# Editing a nanobody against a bacterial LysR family transcriptional regulator

Target, a LysR family transcriptional regulator or possibly one domain of it: MRFRFKVWSEIDNRPLMGPGRYRLLSSLQQTGSINAAATEVGISYRRAWAQIREMEELLGHPLVVANRGGTDGGGTRLTAEAVKLIKQYEKLSRKMDRAVSASGAMLTE

Starting nanobody, numbered sequentially like the target: QVQLVESGGALVQPGGSLRLSCAASGFLDSGYILRWYRQAPGKEREWVAGMEAGSTPASYEDSVKGRFTISRDDARNTVYLQMNSLKPEDTAVYYCNVLSTRQYWGQGTQVTVSS

Predicted structure:
């Protein structure tokens, strides 16, 4: 037997970010491209944008900005606010991992 | 909870091949993303290749396209990186990475490409 968890944030009883949206933003941060991030997380480009826009609507501020200039052309990067959301989610996930591990250590596998 | 252990790093001549393995222990849920990173001496860690756990296409950094292939064996909970036509600039510590509800990292395996 193994304990599992799922954690998500909400604003006004509307889901903001769970594991899927966390992975989308984390992948966008790494790749610099919404198309590449969508591919990595296994959804369409249109759906990736829809999820980003829904989060921005709930938050009232941007999560992405166009990345202008440079030798590799344009792309997309996260705002400071988006990076903070990712870090907050990861911190909570680490705490939950520890709690589940403590429960698993009390139970035989 | 998830632990990743890389293996297969070695010294190899230019033009040679290596296959790296990453054994995962612990629980990985169905939405996770598999990646390989590398870090050359004095440089920042850079992404090399990635794939989702499902049937999505793998993606690669431009300098390794056509030479490296990421793959997985779900029955053994193992990720592979097949590296062909190796060049001295591929010399690095190679890290396995899993993106799930947070990032998990292995300790790395050294690849050295030298005459």

All structures and binding effects described here are computed, and none is measured.

## I33H

The first variant carries I33H, in the binder's CDR1, and comes out behind the starting design in the prediction. I33 rests against the target's R23, E40 and V41, whereas the histidine variant cannot be placed on the target with confidence. A flat, polar ring may be a poor substitute for a branched hydrocarbon that can lie against valine and the carbon stems of charged side chains.

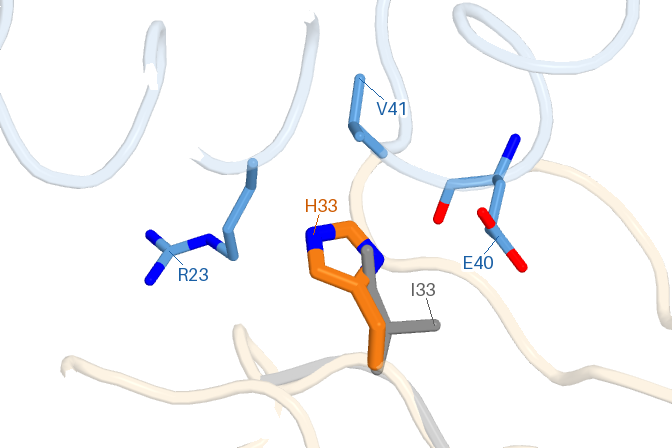
I33H, laid onto the earlier design's pose, is shown with target R23, E40 and V41, the old side chain in gray, the new in orange and target residues in blue. Dashes in these pictures mark polar contacts in a single prediction; a bond that most other predictions lack is treated as absent in the text.

## S100E

With S100E in CDR3, the modelled interaction gets weaker. The binder's S100 makes a backbone hydrogen bond to target R23, and the variant has no reliable binding geometry. Glutamate could in principle keep a backbone bond and complement a nearby arginine, so the contacts do not explain the result.

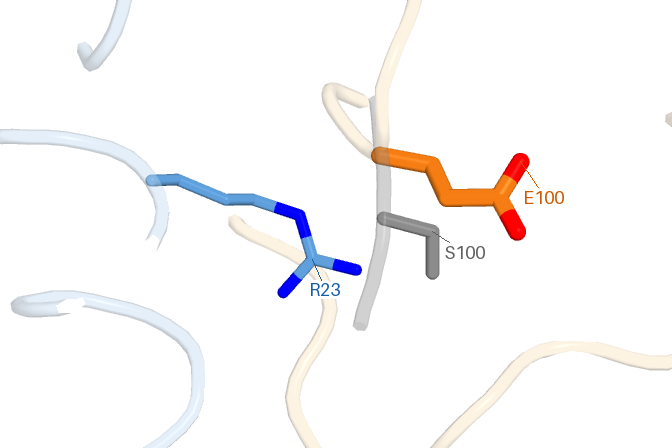
S100E is shown with target R23.

## S100R

S100R, at the same position, is also inferior to the starting design by the score. The arrangement that includes the backbone bond to target R23 gives way to an uncertain one. Repulsion between the two arginines is plausible, but glutamate has also fallen behind here, so charge cannot be the whole explanation.

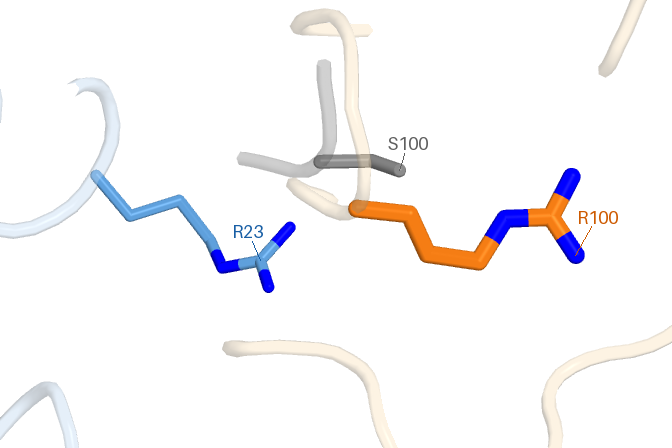
S100R, laid onto the earlier design's pose, is shown with target R23.

## T101F

The CDR3 edit T101F is expected to reduce affinity. The binder's T101 lies against target P19 and forms hydrogen bonds to target S93 through both backbone and side chain. With phenylalanine, the prediction settles on no dependable complex. The rigid ring has no hydrogen-bonding group, which may matter at a site that engages a polar side chain.

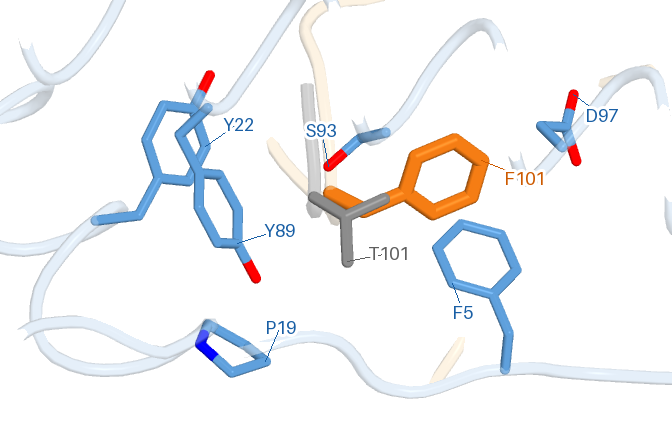
T101F is shown with target F5, P19, Y22, Y89, S93 and D97.

## R102I

R102I, one step further along CDR3, comes out behind in the prediction. The binder's R102 lies along the target helix bearing E90, S93 and R94, and forms a salt bridge with target D97. The variant's placement is unresolved. Isoleucine offers D97 no polar partner, a likely cost on such a charged surface, and the starting design remains the best so far.

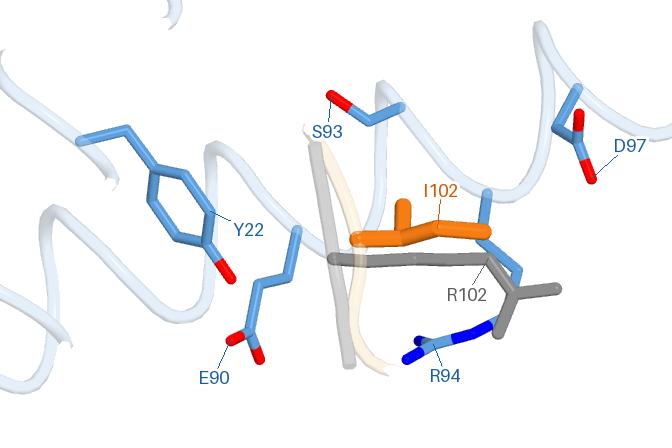
R102I is shown with target Y22, E90, S93, R94 and D97.

## E52Q

The variant with E52Q in CDR2 is superior by the score and becomes the best design so far. The binder's E52 only grazes target E40, V41 and G42, while Q52 forms a hydrogen bond to the backbone of V41. Elsewhere, binder D29 gains a salt bridge with target R23.

Glutamine has nearly the shape of glutamate, but it is neutral and can donate hydrogen bonds. The edit probably helps both by supplying a partner for the target backbone and by removing a negative charge near target E40.

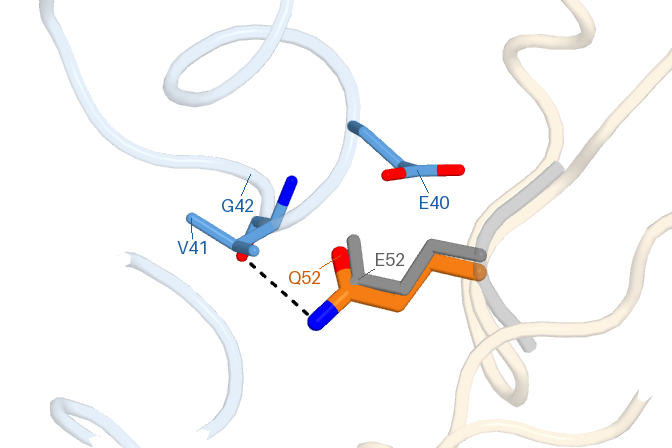
E52Q is shown with target E40, V41 and G42.

## L99I

Added to the E52Q design, L99I in CDR3 makes the modelled interaction much weaker. The binder's L99 nestles against Y22, R23 and S26 on a target helix, and the isoleucine variant yields no trustworthy arrangement. The two side chains have the same atoms, but isoleucine branches closer to the backbone. This suggests that the site is sensitive to shape as well as hydrophobicity.

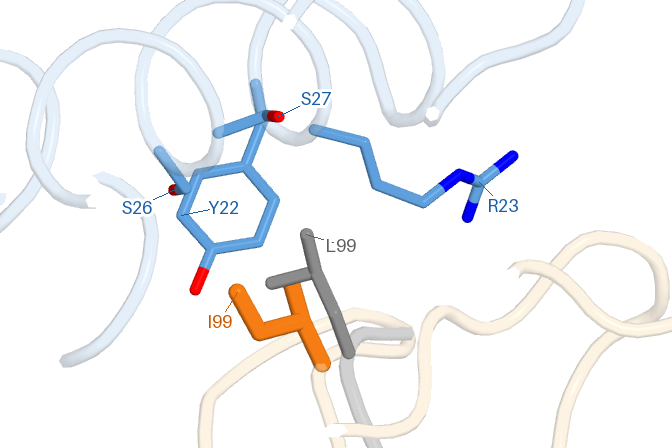
L99I is shown with target Y22, R23, S26 and S27.

## L99M

L99M falls far behind the best design so far in the prediction. Leucine's contacts with target Y22, R23 and S26 have no clear counterpart, because the variant's position on the target is uncertain. Methionine is hydrophobic but longer and more flexible, and it may fill this space less well than leucine's forked tip.

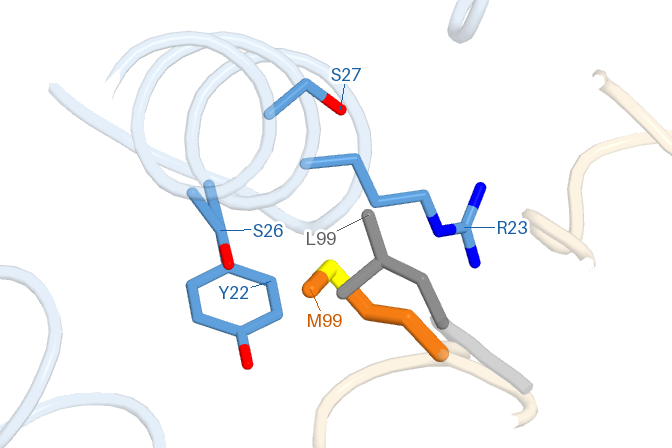
L99M is shown with target Y22, R23, S26 and S27.

## I33M

A large drop in affinity is expected from I33M. In the best design so far, the binder's I33 sits against target E40 and V41; with methionine, no well-defined complex emerges. Together with the histidine result, this suggests a preference for a compact, branched side chain that hydrophobicity alone does not satisfy.

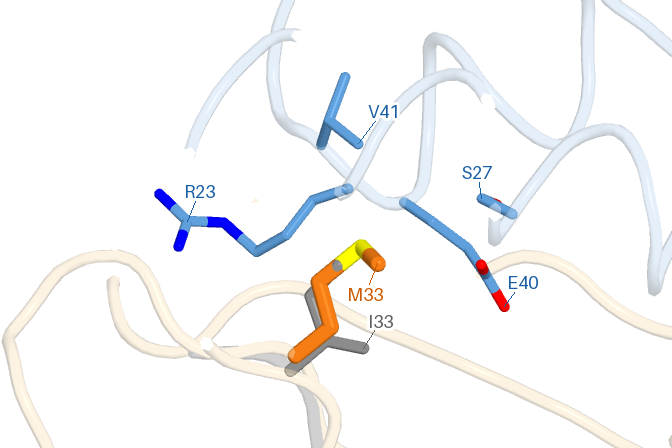
I33M is shown with target R23, S27, E40 and V41.

## T101Q

T101Q comes out ahead of the E52Q design in the prediction and is carried forward. Like threonine, the binder's Q101 touches target P19 and makes a backbone hydrogen bond to target S93. It gives up threonine's other bond to S93, but forms hydrogen bonds to the target backbone at F5 and V7 and to target Y89, while also lying against F5 and Y89. Elsewhere, binder Y104 comes to rest on target D97, and the salt bridge from binder D29 to target R23 disappears.

The site evidently has room for more than threonine. Glutamine's flexible stem and terminal amide probably reach polar groups that threonine is too short for and phenylalanine cannot satisfy.

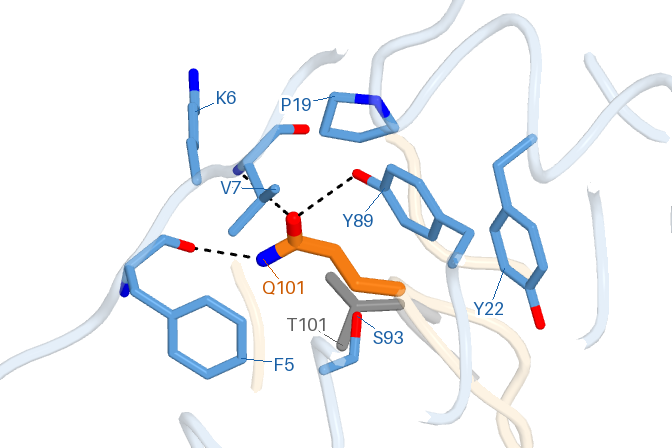
T101Q is shown with target F5, K6, V7, P19, Y22, Y89 and S93.

## Y32E

The CDR1 edit Y32E is expected to enhance affinity, and it joins E52Q+T101Q in the best design so far. The binder's Y32 makes only glancing contact with target R23, whereas E32 forms a salt bridge with R4 in a target loop. The gain plausibly comes from trading a little-used ring for a charge that complements this basic part of the target.

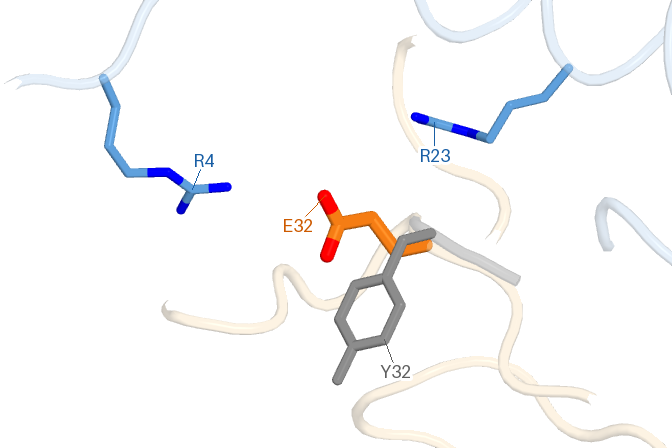
Y32E is shown with target R4 and R23.

## I33D

With I33D, the variant is far inferior to the best design so far by the score. The binder's I33 lies against target E40 at this stage, and the aspartate variant lacks a credible placement. Aspartate removes hydrophobic surface and would put a negative charge beside E40, both likely penalties. An acid that suits binder position 32 need not suit its neighbor.

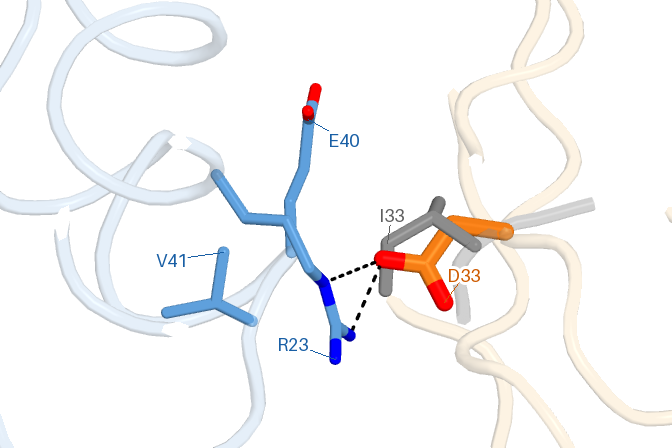
I33D is shown with target R23, E40 and V41.

## L99Y

The modelled interaction weakens sharply with L99Y. Where the binder's leucine fits against target Y22, R23 and S26, tyrosine leaves the complex poorly determined. Its ring may be too bulky for a site where even replacements close to leucine's size fare badly.

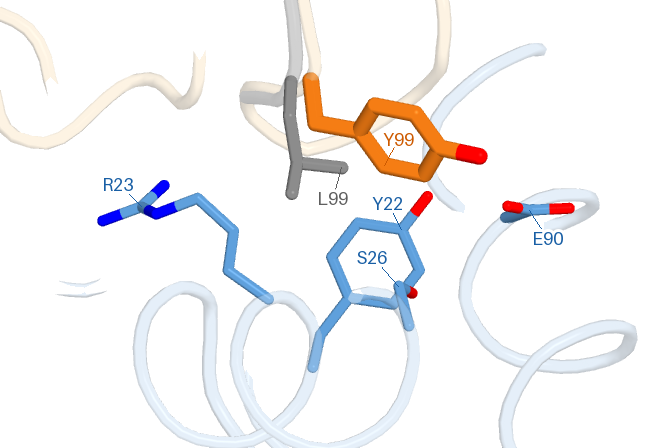
L99Y is shown with target Y22, R23, S26 and E90.

## L99I

L99I, now in a design carrying Y32E+E52Q+T101Q, comes out behind in the prediction, though by less than before. This time the contacts can be compared directly: leucine touches target Y22, R23 and S26, but isoleucine reaches only Y22. Binder I33, R35 and Q52 gain contact with target R23, Q30 and V41 respectively, while binder E32 loses its salt bridge with target R4.

The added contacts apparently do not make up for the losses. The reduced reach of isoleucine supports the inference that leucine's shape matters, and L99 stays.

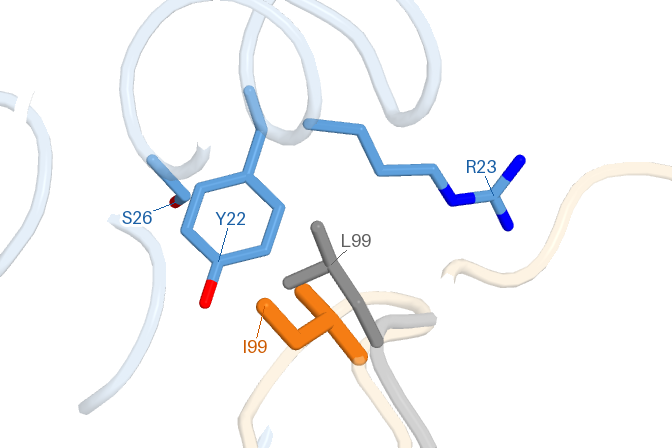
L99I is shown with target Y22, R23 and S26.

## G31E

G31E in CDR1 strengthens the modelled interaction and is kept, along with Y32E+E52Q+T101Q. The binder's G31 offers target R23 only a backbone hydrogen bond. E31 preserves that bond and adds a salt bridge to the same arginine, while binder R35 gains contact with target Q30. The likely benefit is that one residue now holds R23 through both backbone and side chain.

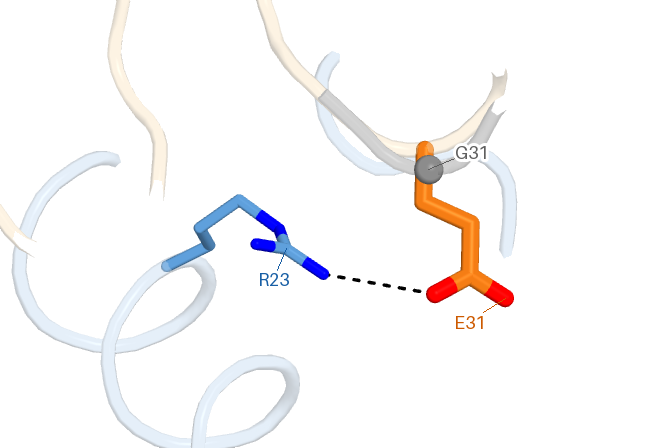
G31E is shown with target R23.

## S100E+R102H+Q103S

The combined CDR3 edits S100E+R102H+Q103S are superior to the best design so far by the score, and all three are retained. Binder E100 keeps serine's backbone hydrogen bond to target R23 and adds a salt bridge with target R4. Binder H102 lies along target E90, S93 and R94 as arginine does, replaces the salt bridge to D97 with a hydrogen bond, and relieves a close approach of like charges with R94. Position 103 stays peripheral, with glutamine brushing target Y22, S26 and E90 and serine brushing R94.

Elsewhere, binder I33 gains contact with target R23 and V41. Binder R35 forms a hydrogen bond to target S26 but leaves Q30, and binder Q1 loses its contact and backbone bond with target D97.

The new salt bridge and reduced repulsion are plausible contributors, but no edit can be credited individually. S100E alone falls behind in the starting design, so its effect may depend on the accompanying or earlier edits.

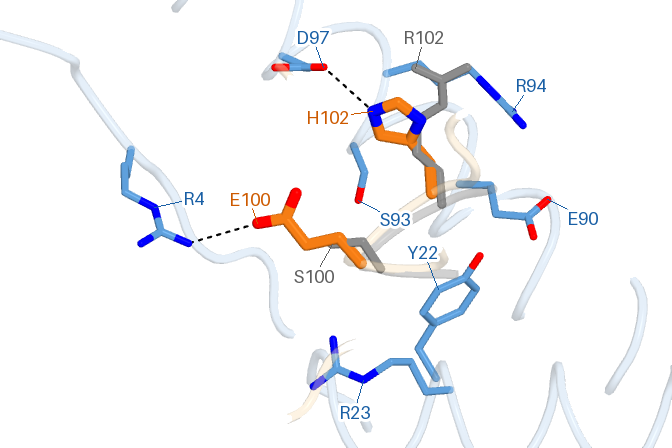
R102H and S100E are shown with target R4, Y22, R23, E90, S93, R94 and D97.

## The final design

The best design overall carries G31E+Y32E+E52Q+S100E+T101Q+R102H+Q103S. It comes out far ahead of the starting nanobody in the prediction, and its interface is modelled with confidence.

Final sequence: QVQLVESGGALVQPGGSLRLSCAASGFLDSEEILRWYRQAPGKEREWVAGMQAGSTPASYEDSVKGRFTISRDDARNTVYLQMNSLKPEDTAVYYCNVLEQHSYWGQGTQVTVSS

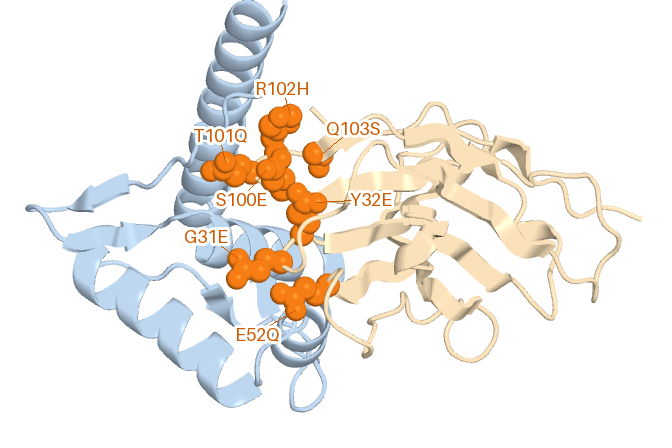
The whole final complex is shown with the target in pale blue, the binder in pale orange and the side chains that differ from the start as orange spheres.

## What this target wants from a binder

The predictions favor acidic binder residues facing the target's R4 and R23. In the final complex, binder E31 pairs with R23, while D29 and E100 pair with R4. E32 is favored when introduced, but its bridge to R4 is absent from the final model, so individual pairings appear to shift.

They also favor specific hydrophobic shapes: leucine at binder position 99, against target Y22 and R23, and isoleucine at 33, against target R23, E40 and V41. Isoleucine, methionine and tyrosine at 99, and histidine, methionine and aspartate at 33, are substitutions to avoid.

Neutral amides are favored where the target exposes its backbone, with binder Q52 bonding to V41 and Q101 to F5 and V7. Binder position 102 appears to need a hydrogen-bonding partner for target D97, perhaps best without a full positive charge beside R94. The predictions disfavor glutamate at 52, arginine at 100, phenylalanine at 101 and isoleucine at 102, and support glutamate at 100 only in the final combination.

Around these positions, binder R35 forms a salt bridge with target E40, Y37 and W47 meet target Q30, S59 bonds to the backbone of target A36, and Y104 bonds to target D97. These residues contribute to the modelled interface, but no variant tests what else could take their place.